# Designing a minibinder for a phage terminase small subunit

The target is a P27 family phage terminase small subunit from Bacteroidaceae.

Target sequence: MKNINTDYSPETQKFEQSVRKFLKKKFGTINKEWEGSLAMLFTNYETFIICKHTIKTDGLTITDRFKTIIKHPLLKVQIDSQIQIVKLLGEFGLTPKALMKLDKQDGTEDNNDPLNEFLN

Starting binder sequence: GLSPRERRRAQARIDVPALKGFLAKKQGEHARAVREGAPQEKVDALANDITILEAFIEIKEATLAS

Structure prediction before any mutation:
Amino acid sequence: MKNINTDYSPETQKFEQSVRKFLKKKFGTINKEWEGSLAMLFTNYETFIICKHTIKTDGLTITDRFKTIIKHPLLKVQIDSQIQIVKLLGEFGLTPKALMKLDKQDGTEDNNDPLNEFLN
Amino acid sequence: GLSPRERRRAQARIDVPALKGFLAKKQGEHARAVREGAPQEKVDALANDITILEAFIEIKEATLAS
């Protein structure tokens, strides 16, 4: 049985590192009060990754024991994790609109630090 | 009006192409920065942006497939 200290998948480890680096650069430190929300974020991201891989292997539908084609059961788990990931990223200011806004006018500015502008 | 699920799907249909375009731009910027020997802080910031963008795109694409 995995415990909460079990290593995440490579995708989740990379995502965690990027999120923590972003928050540390923006705020100077990782606030201990955020660790609960961060744990929820990374656990939901790991769940999303597992669901995505399993559904990719199985397909969006499966055949039940009555030979009826049904939606893959993990689709709901995946959707629920997606909703939580988007909500939690939004609480930290990591939204698609903010990401796209940072680079609207400076497509030629290679020296820019989009990460700092993203949070501002 | 649209249900929350329908609203999320409609927004994802708009967001995915836009995010992919922005990802391609960031990937080009990253590749140029690496090729031209830009400061490591800039290279790392671009790689970090790419990672977060890839995650958002993947999540939004999954919303459309569900």
């Amino acid at each position: 049985m995995k415990n909460i200290n079990t290593d995440y998948s490579p995708e989740t480890q990379k995502f965690e590192q990027s999120v923590r680096k972003f928050l540390k650069k923006k705020f100077g430190t990782i606030n201990k009060e955020w660790e609960g929300s961060l744990a929820m974020l990374f656990t939901n991201y790991e769940t999303f990754i597992i669901c995505k891989h399993t559904i990719k292997t199985d397909g969006l539908t499966i055949t039940d024991r009555f030979k009826t084609i049904i939606k893959h059961p993990l689709l709901k788990v995946q959707i629920d994790s997606q909703i939580q990931i988007v909500k939690l990223l939004g609480e930290f200011g990591l939204t698609p609109k903010a990401l796209m806004k940072l680079d609207k006018q400076d497509g030629t500015e290679d020296n820019n630090d989009p990460l700092n502008e993203f949070l501002n | 009006g649209l249900s929350p699920r329908e609203r999320r799907r409609a927004q994802a249909r708009i967001d995915v192409p836009a995010l992919k375009g922005f990802l391609a731009k960031k990937q080009g910027e990253h590749a140029r920065a690496v090729r031209e020997g830009a400061p490591q802080e800039k290279v790392d910031a671009l790689a970090n942006d790419i990672t977060i963008l890839e995650a958002f795109i993947e999540i939004k694409e999954a919303t459309l497939a569900s």

All structures and binding outcomes here are computed predictions, not measurements.

## 1. F56D

The starting design is our first baseline, the best design so far. Its F56, on helix 2, rests against target L89, L94, T95, P96 and L99. Does F56D leave the target bound more firmly?

Result: No, far less firmly by prediction, and the baseline stays. The variant cannot be placed reliably on the target. Aspartate probably both removes a large nonpolar surface and brings a charge into a greasy patch.

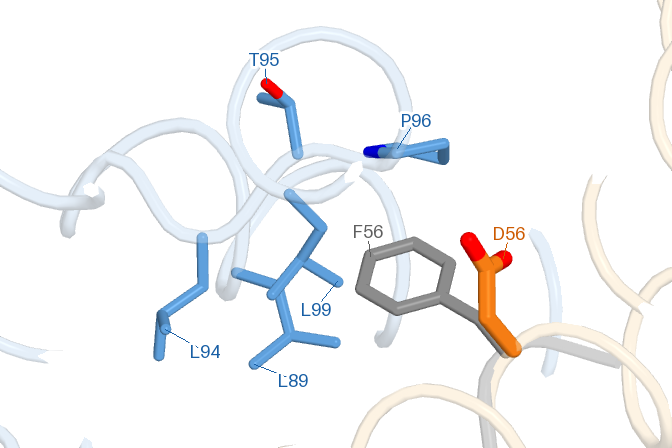
F56D laid onto the baseline pose, with the old side chain gray, the new one orange, and target L89, L94, T95, P96 and L99 blue. Here and below, any dashes link polar atoms that lie close in one sampled model; the text goes by what most predictions agree on, which may be fewer bonds.

## 2. R8F and N48M

Binder R8, on helix 1, touches target I83, while binder N48, on helix 2, hydrogen-bonds to the side chain and backbone of target S18. How does R8F with N48M compare with the baseline?

Result: Its predicted affinity falls short, and both mutations are dropped. No dependable binding arrangement emerges. Methionine cannot replace asparagine's hydrogen bonds, which may matter, but either mutation could be responsible.

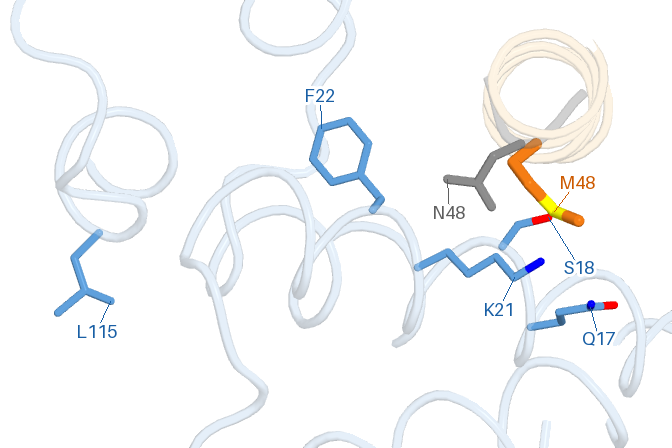
N48M beside target Q17, S18, K21, F22 and L115.

## 3. S66Q

The binder's last residue, S66, sits in a loop and touches target I79. Would S66Q hurt how the binder sticks?

Result: No, it is predicted to help greatly, and this becomes the baseline. Glutamine contacts target L75 and I79 and hydrogen-bonds to target Q78 and Q82, so its longer reach likely explains the gain. Helix 1 contacts shift too: binder K26 gains a hydrogen bond to the target's L99 backbone, while binder K25 loses its salt bridge to target D103.

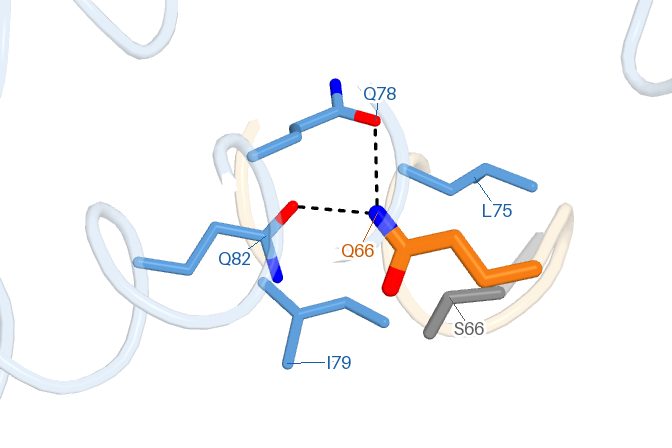
S66Q with target L75, Q78, I79 and Q82.

## 4. D49F and I59N

On the binder's helix 2, D49 touches target L99, and I59 nestles against target F48, Q82 and I85. Is binding lost with D49F and I59N?

Result: Yes, predicted binding declines sharply, and neither is kept. The modelled complex is too uncertain to read contacts from. A polar asparagine may suit isoleucine's largely hydrophobic site poorly, though the bulky new phenylalanine could also be at fault.

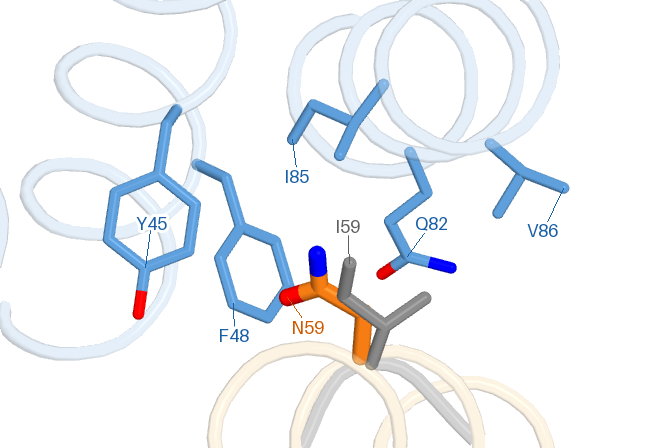
I59N laid onto the baseline pose, among target Y45, F48, Q82, I85 and V86.

## 5. A18E

Binder A18, on helix 1, makes no lasting contact with the target. Does A18E leave the target held more firmly?

Result: No, about as firmly in the prediction, so alanine stays. Glutamate finds no consistent partner either, which probably explains why the added charge matters little.

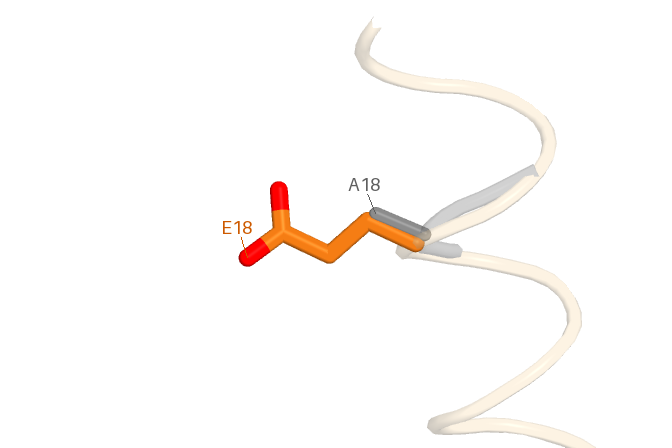
A18E, with no target residue close enough to draw.

## 6. K26W

Binder K26, on helix 1, forms a salt bridge with target D103 and a hydrogen bond to the target's L99 backbone. How does K26W compare with the baseline in affinity?

Result: It is predicted to fall far short and is set aside. The binder's placement becomes uncertain. Tryptophan cannot form the salt bridge, and its rigid rings may not fit where a flexible lysine does.

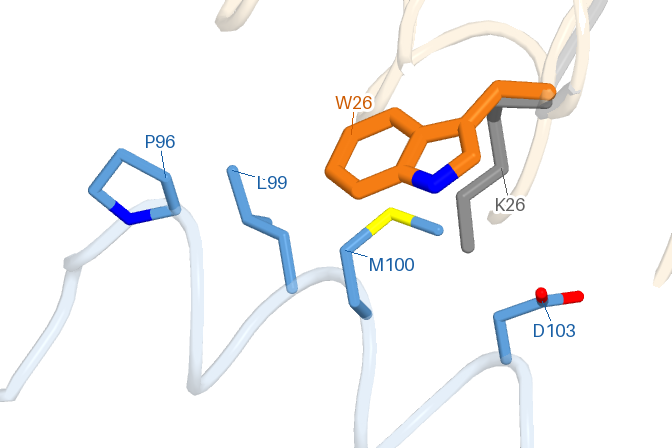
K26W laid onto the baseline pose, near target P96, L99, M100 and D103.

## 7. T51H and Q66W

Binder T51, on helix 2, touches target K14 and S18. Binder Q66 lies against target L75 and I79 and hydrogen-bonds to Q78 and Q82. Would T51H with Q66W hurt binding?

Result: Yes, the pair is predicted to hurt badly, so the baseline stands. Histidine adds a hydrogen bond to target S18, while tryptophan keeps the bond to target Q78 but loses the one to Q82. That loss or the added bulk may be costly, but the mutations cannot be judged separately.

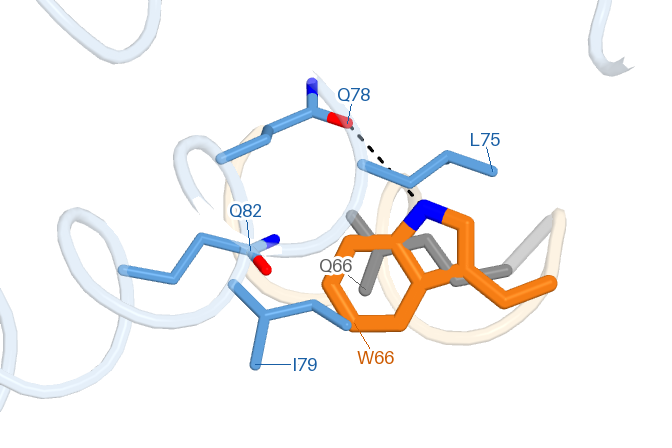
Q66W with target L75, Q78, I79 and Q82.

## 8. N48L and A62N

On helix 2, binder N48 hydrogen-bonds to target S18 and touches target K21, while binder A62 meets target F48. Is binding lost with N48L and A62N?

Result: Yes, computed binding drops steeply, and both are discarded. Leucine keeps the neighbors but loses the hydrogen bond. The new asparagine bonds to target Q78 and Q82, perhaps competing with binder Q66, and some helix 1 contacts disappear. Any of these changes could contribute.

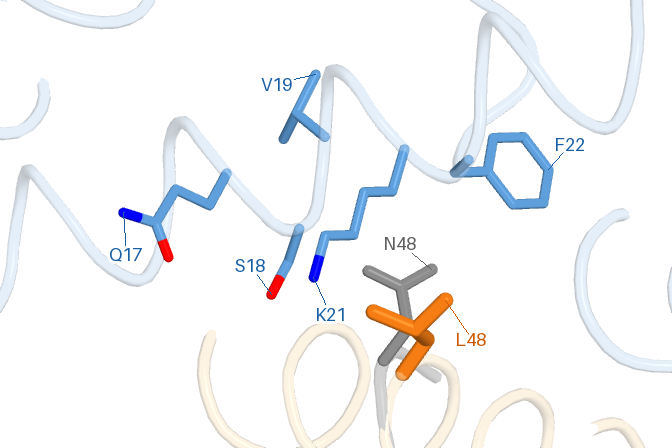
N48L beside target Q17, S18, V19, K21 and F22.

## 9. A45D and A55V

Two alanines on the binder's helix 2 face the target: A45 touches target K25, and A55 touches target F15 and Y45. Do A45D and A55V leave the target bound more firmly?

Result: Yes, more firmly as modelled, and both join the baseline. Aspartate forms salt bridges with target K21 and K25, while valine offers more nonpolar surface to the same two aromatic rings. Either or both could explain the gain, which comes despite binder D49 now lying near the similarly charged target D103.

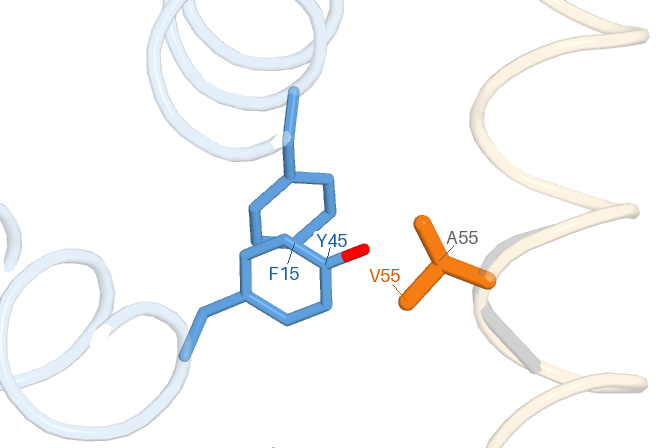
A55V with target F15 and Y45.

## 10. E58V

Binder E58, on helix 2, forms a salt bridge with target K52, hydrogen-bonds to target Y45 and leans on target F48. How does E58V compare with the baseline?

Result: It falls short in predicted affinity, so glutamate stays. Valine still touches target F48 and K52 but makes neither polar interaction, suggesting that nonpolar contact alone is a poor substitute here.

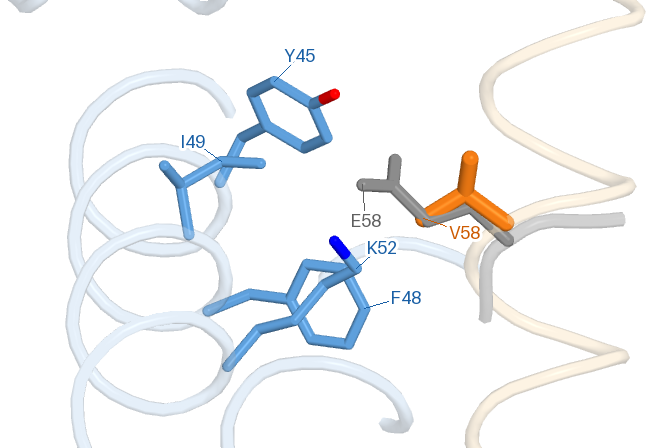
E58V among target Y45, F48, I49 and K52.

## 11. K26M and E58D

Binder K26 engages target L99, M100 and D103, and binder E58 engages target Y45, F48 and K52. Would K26M with E58D hurt the binder's grip?

Result: Yes, it is predicted to hurt, and neither is carried forward. Methionine makes no persistent target contact. The shorter aspartate keeps the salt bridge to target K52 but loses Y45 and F48. Both losses plausibly count, even though binder K25 now pairs with target D103.

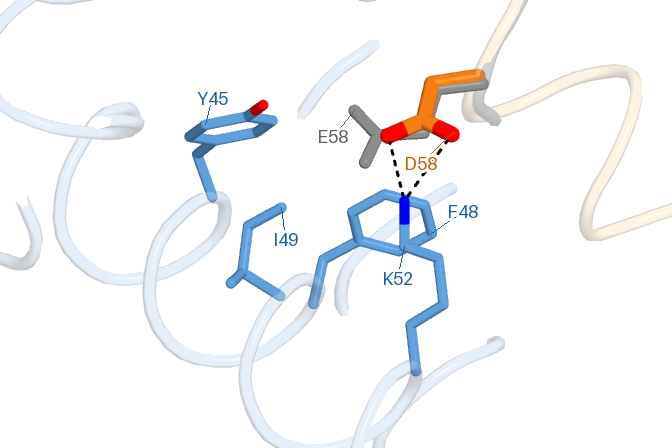
E58D among target Y45, F48, I49 and K52.

## 12. L19A

Binder L19, on helix 1, rests against target P96. Is binding lost with L19A?

Result: No, predicted binding improves, making this the baseline. Alanine still touches target P96. Elsewhere, binder R8 meets target I83 and binder I52 meets target F22, although binder K25 and K26 give up some contacts. A smaller side chain may let the helices settle more comfortably against the target.

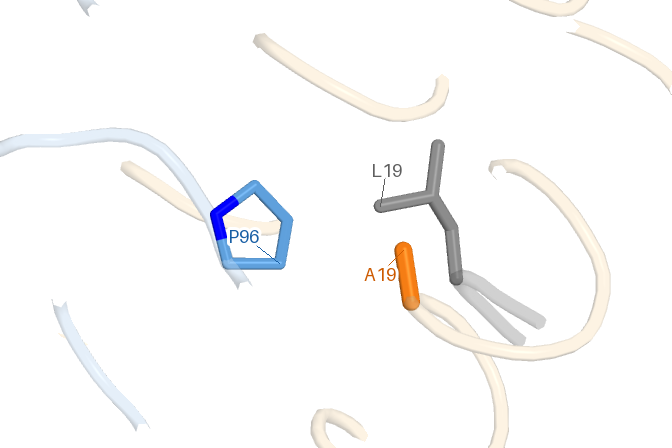
L19A next to target P96.

## 13. F56M

In the current baseline, binder F56 lies against target T95 and P96. Does F56M leave the target bound more firmly?

Result: No, less firmly by prediction, so phenylalanine remains. Methionine keeps both contacts and adds target L94, but binder A19, I52 and Q66 lose their links to target P96, L94 and Q78, respectively. A flat, rigid ring may support this interface better than a flexible hydrophobic chain.

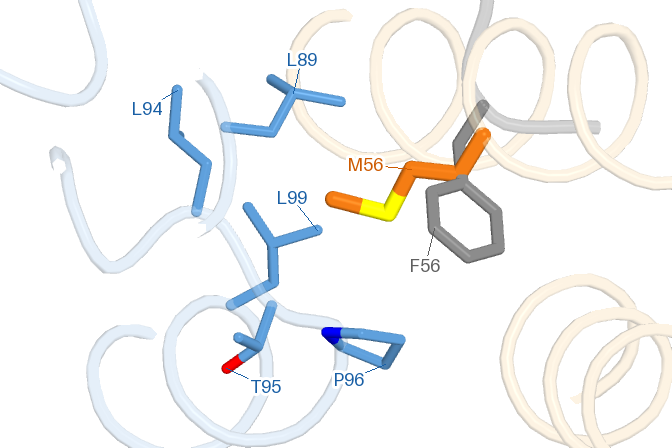
F56M with target L89, L94, T95, P96 and L99.

## 14. F22Y

The binder's F22, on helix 1, contacts target L99, M100 and D103. How does F22Y compare with the baseline in affinity?

Result: The two are predicted to match closely, and the baseline is unchanged. Tyrosine adds hydrogen bonds to target D103 and the target's L99 backbone. These may only repay the cost of taking its hydroxyl out of water.

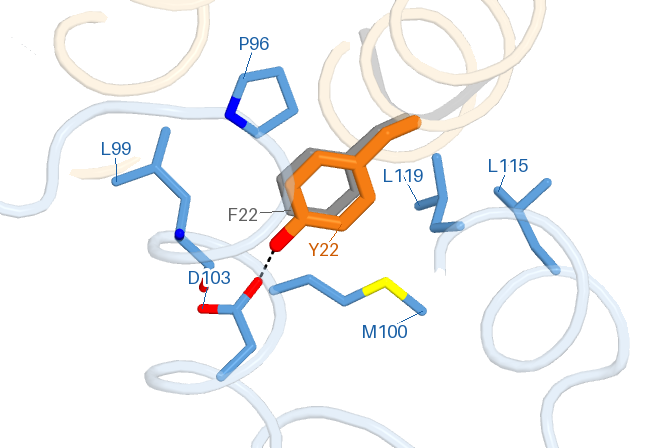
Binder F22Y near target P96, L99, M100, D103, L115 and L119.

## 15. A19I

Binder A19 touches target P96 with only a methyl group for a side chain. Would A19I hurt binding?

Result: Yes, it is expected to hurt, so alanine stays. Isoleucine also touches target P96, but contacts shift: binder F56 gains target L89 and L94, while binder I52 loses target V19 and L94. With leucine and isoleucine both trailing alanine, bulk here probably disturbs how the binder sits.

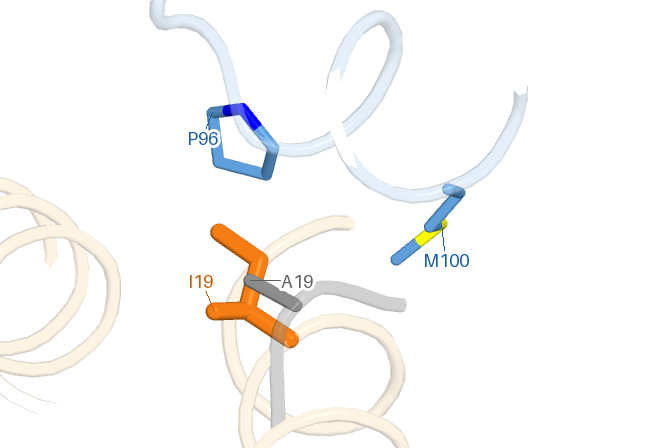
A19I beside target P96 and M100.

## 16. E58D and I59L

Binder E58 reaches target Y45, F48 and K52, while its neighbor I59 fits against target F48, Q82 and I85. Is binding lost with E58D and I59L?

Result: Yes, modelled binding declines, and both are dropped. Aspartate keeps the salt bridge but again misses the hydrogen bond to target Y45. Leucine retains isoleucine's partners and adds a backbone hydrogen bond to target Q82. The missing Y45 bond is a plausible cause, though leucine's different shape may also matter.

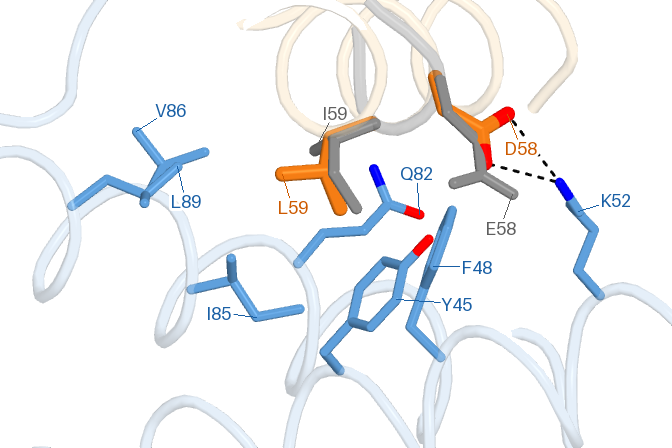
I59L and E58D with target Y45, F48, K52, Q82, I85, V86 and L89.

## 17. K60M

Binder K60, on helix 2, touches target V86. Does K60M leave the target held more firmly?

Result: No, it is predicted to hold about as firmly, and lysine stays. Methionine touches the same valine, suggesting that this contact relies on the nonpolar part of the side chain more than on charge.

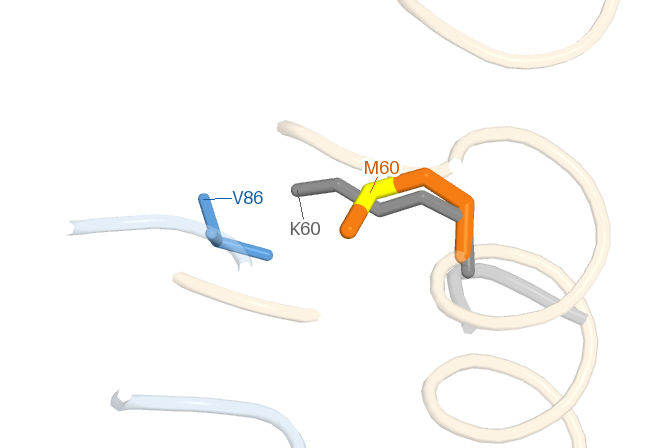
K60M next to target V86.

## The final design

The best design is variant 12, which carries L19A, A45D, A55V and S66Q. It is predicted to bind far better than the starting design, with a confidently modelled interface.

Final binder sequence: GLSPRERRRAQARIDVPAAKGFLAKKQGEHARAVREGAPQEKVDDLANDITILEVFIEIKEATLAQ

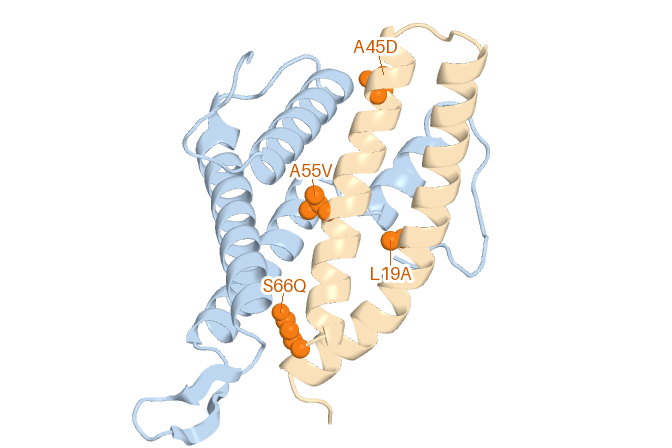
The final complex, with the target pale blue, the binder pale orange and the side chains that differ from the start as orange spheres.

## What this target wants from a binder

The predictions favor a hydrophobic face along the binder's helix 2. Phenylalanine at 56, against target T95 and P96, beats methionine and far outdoes aspartate. Binder V55 meets target F15 and Y45, and binder I59 meets target F48 and I85, though the evidence for both comes from paired mutations. Binder I52 and L53 extend this face but are never varied.

Around it, the predictions favor polar side chains that can reach their partners. The clearest case is glutamine at binder position 66, bonding to target Q78 and Q82. Binder E58 suits target Y45 and K52, and binder K26 suits target D103. Binder D45 near target K25 and binder N48 at target S18 also appear useful, although neither is tested alone.

On the binder's helix 1, a small residue is preferred at 19, facing target P96. A18E, F22Y and, on helix 2, K60M make little predicted difference, so extra hydrogen bonds do not guarantee a gain. The predictions argue against a negative charge or flexible chain at binder position 56, bulky aliphatic residues at 19, tryptophan at 26, and replacements at 58 that give up the hydrogen bond to target Y45.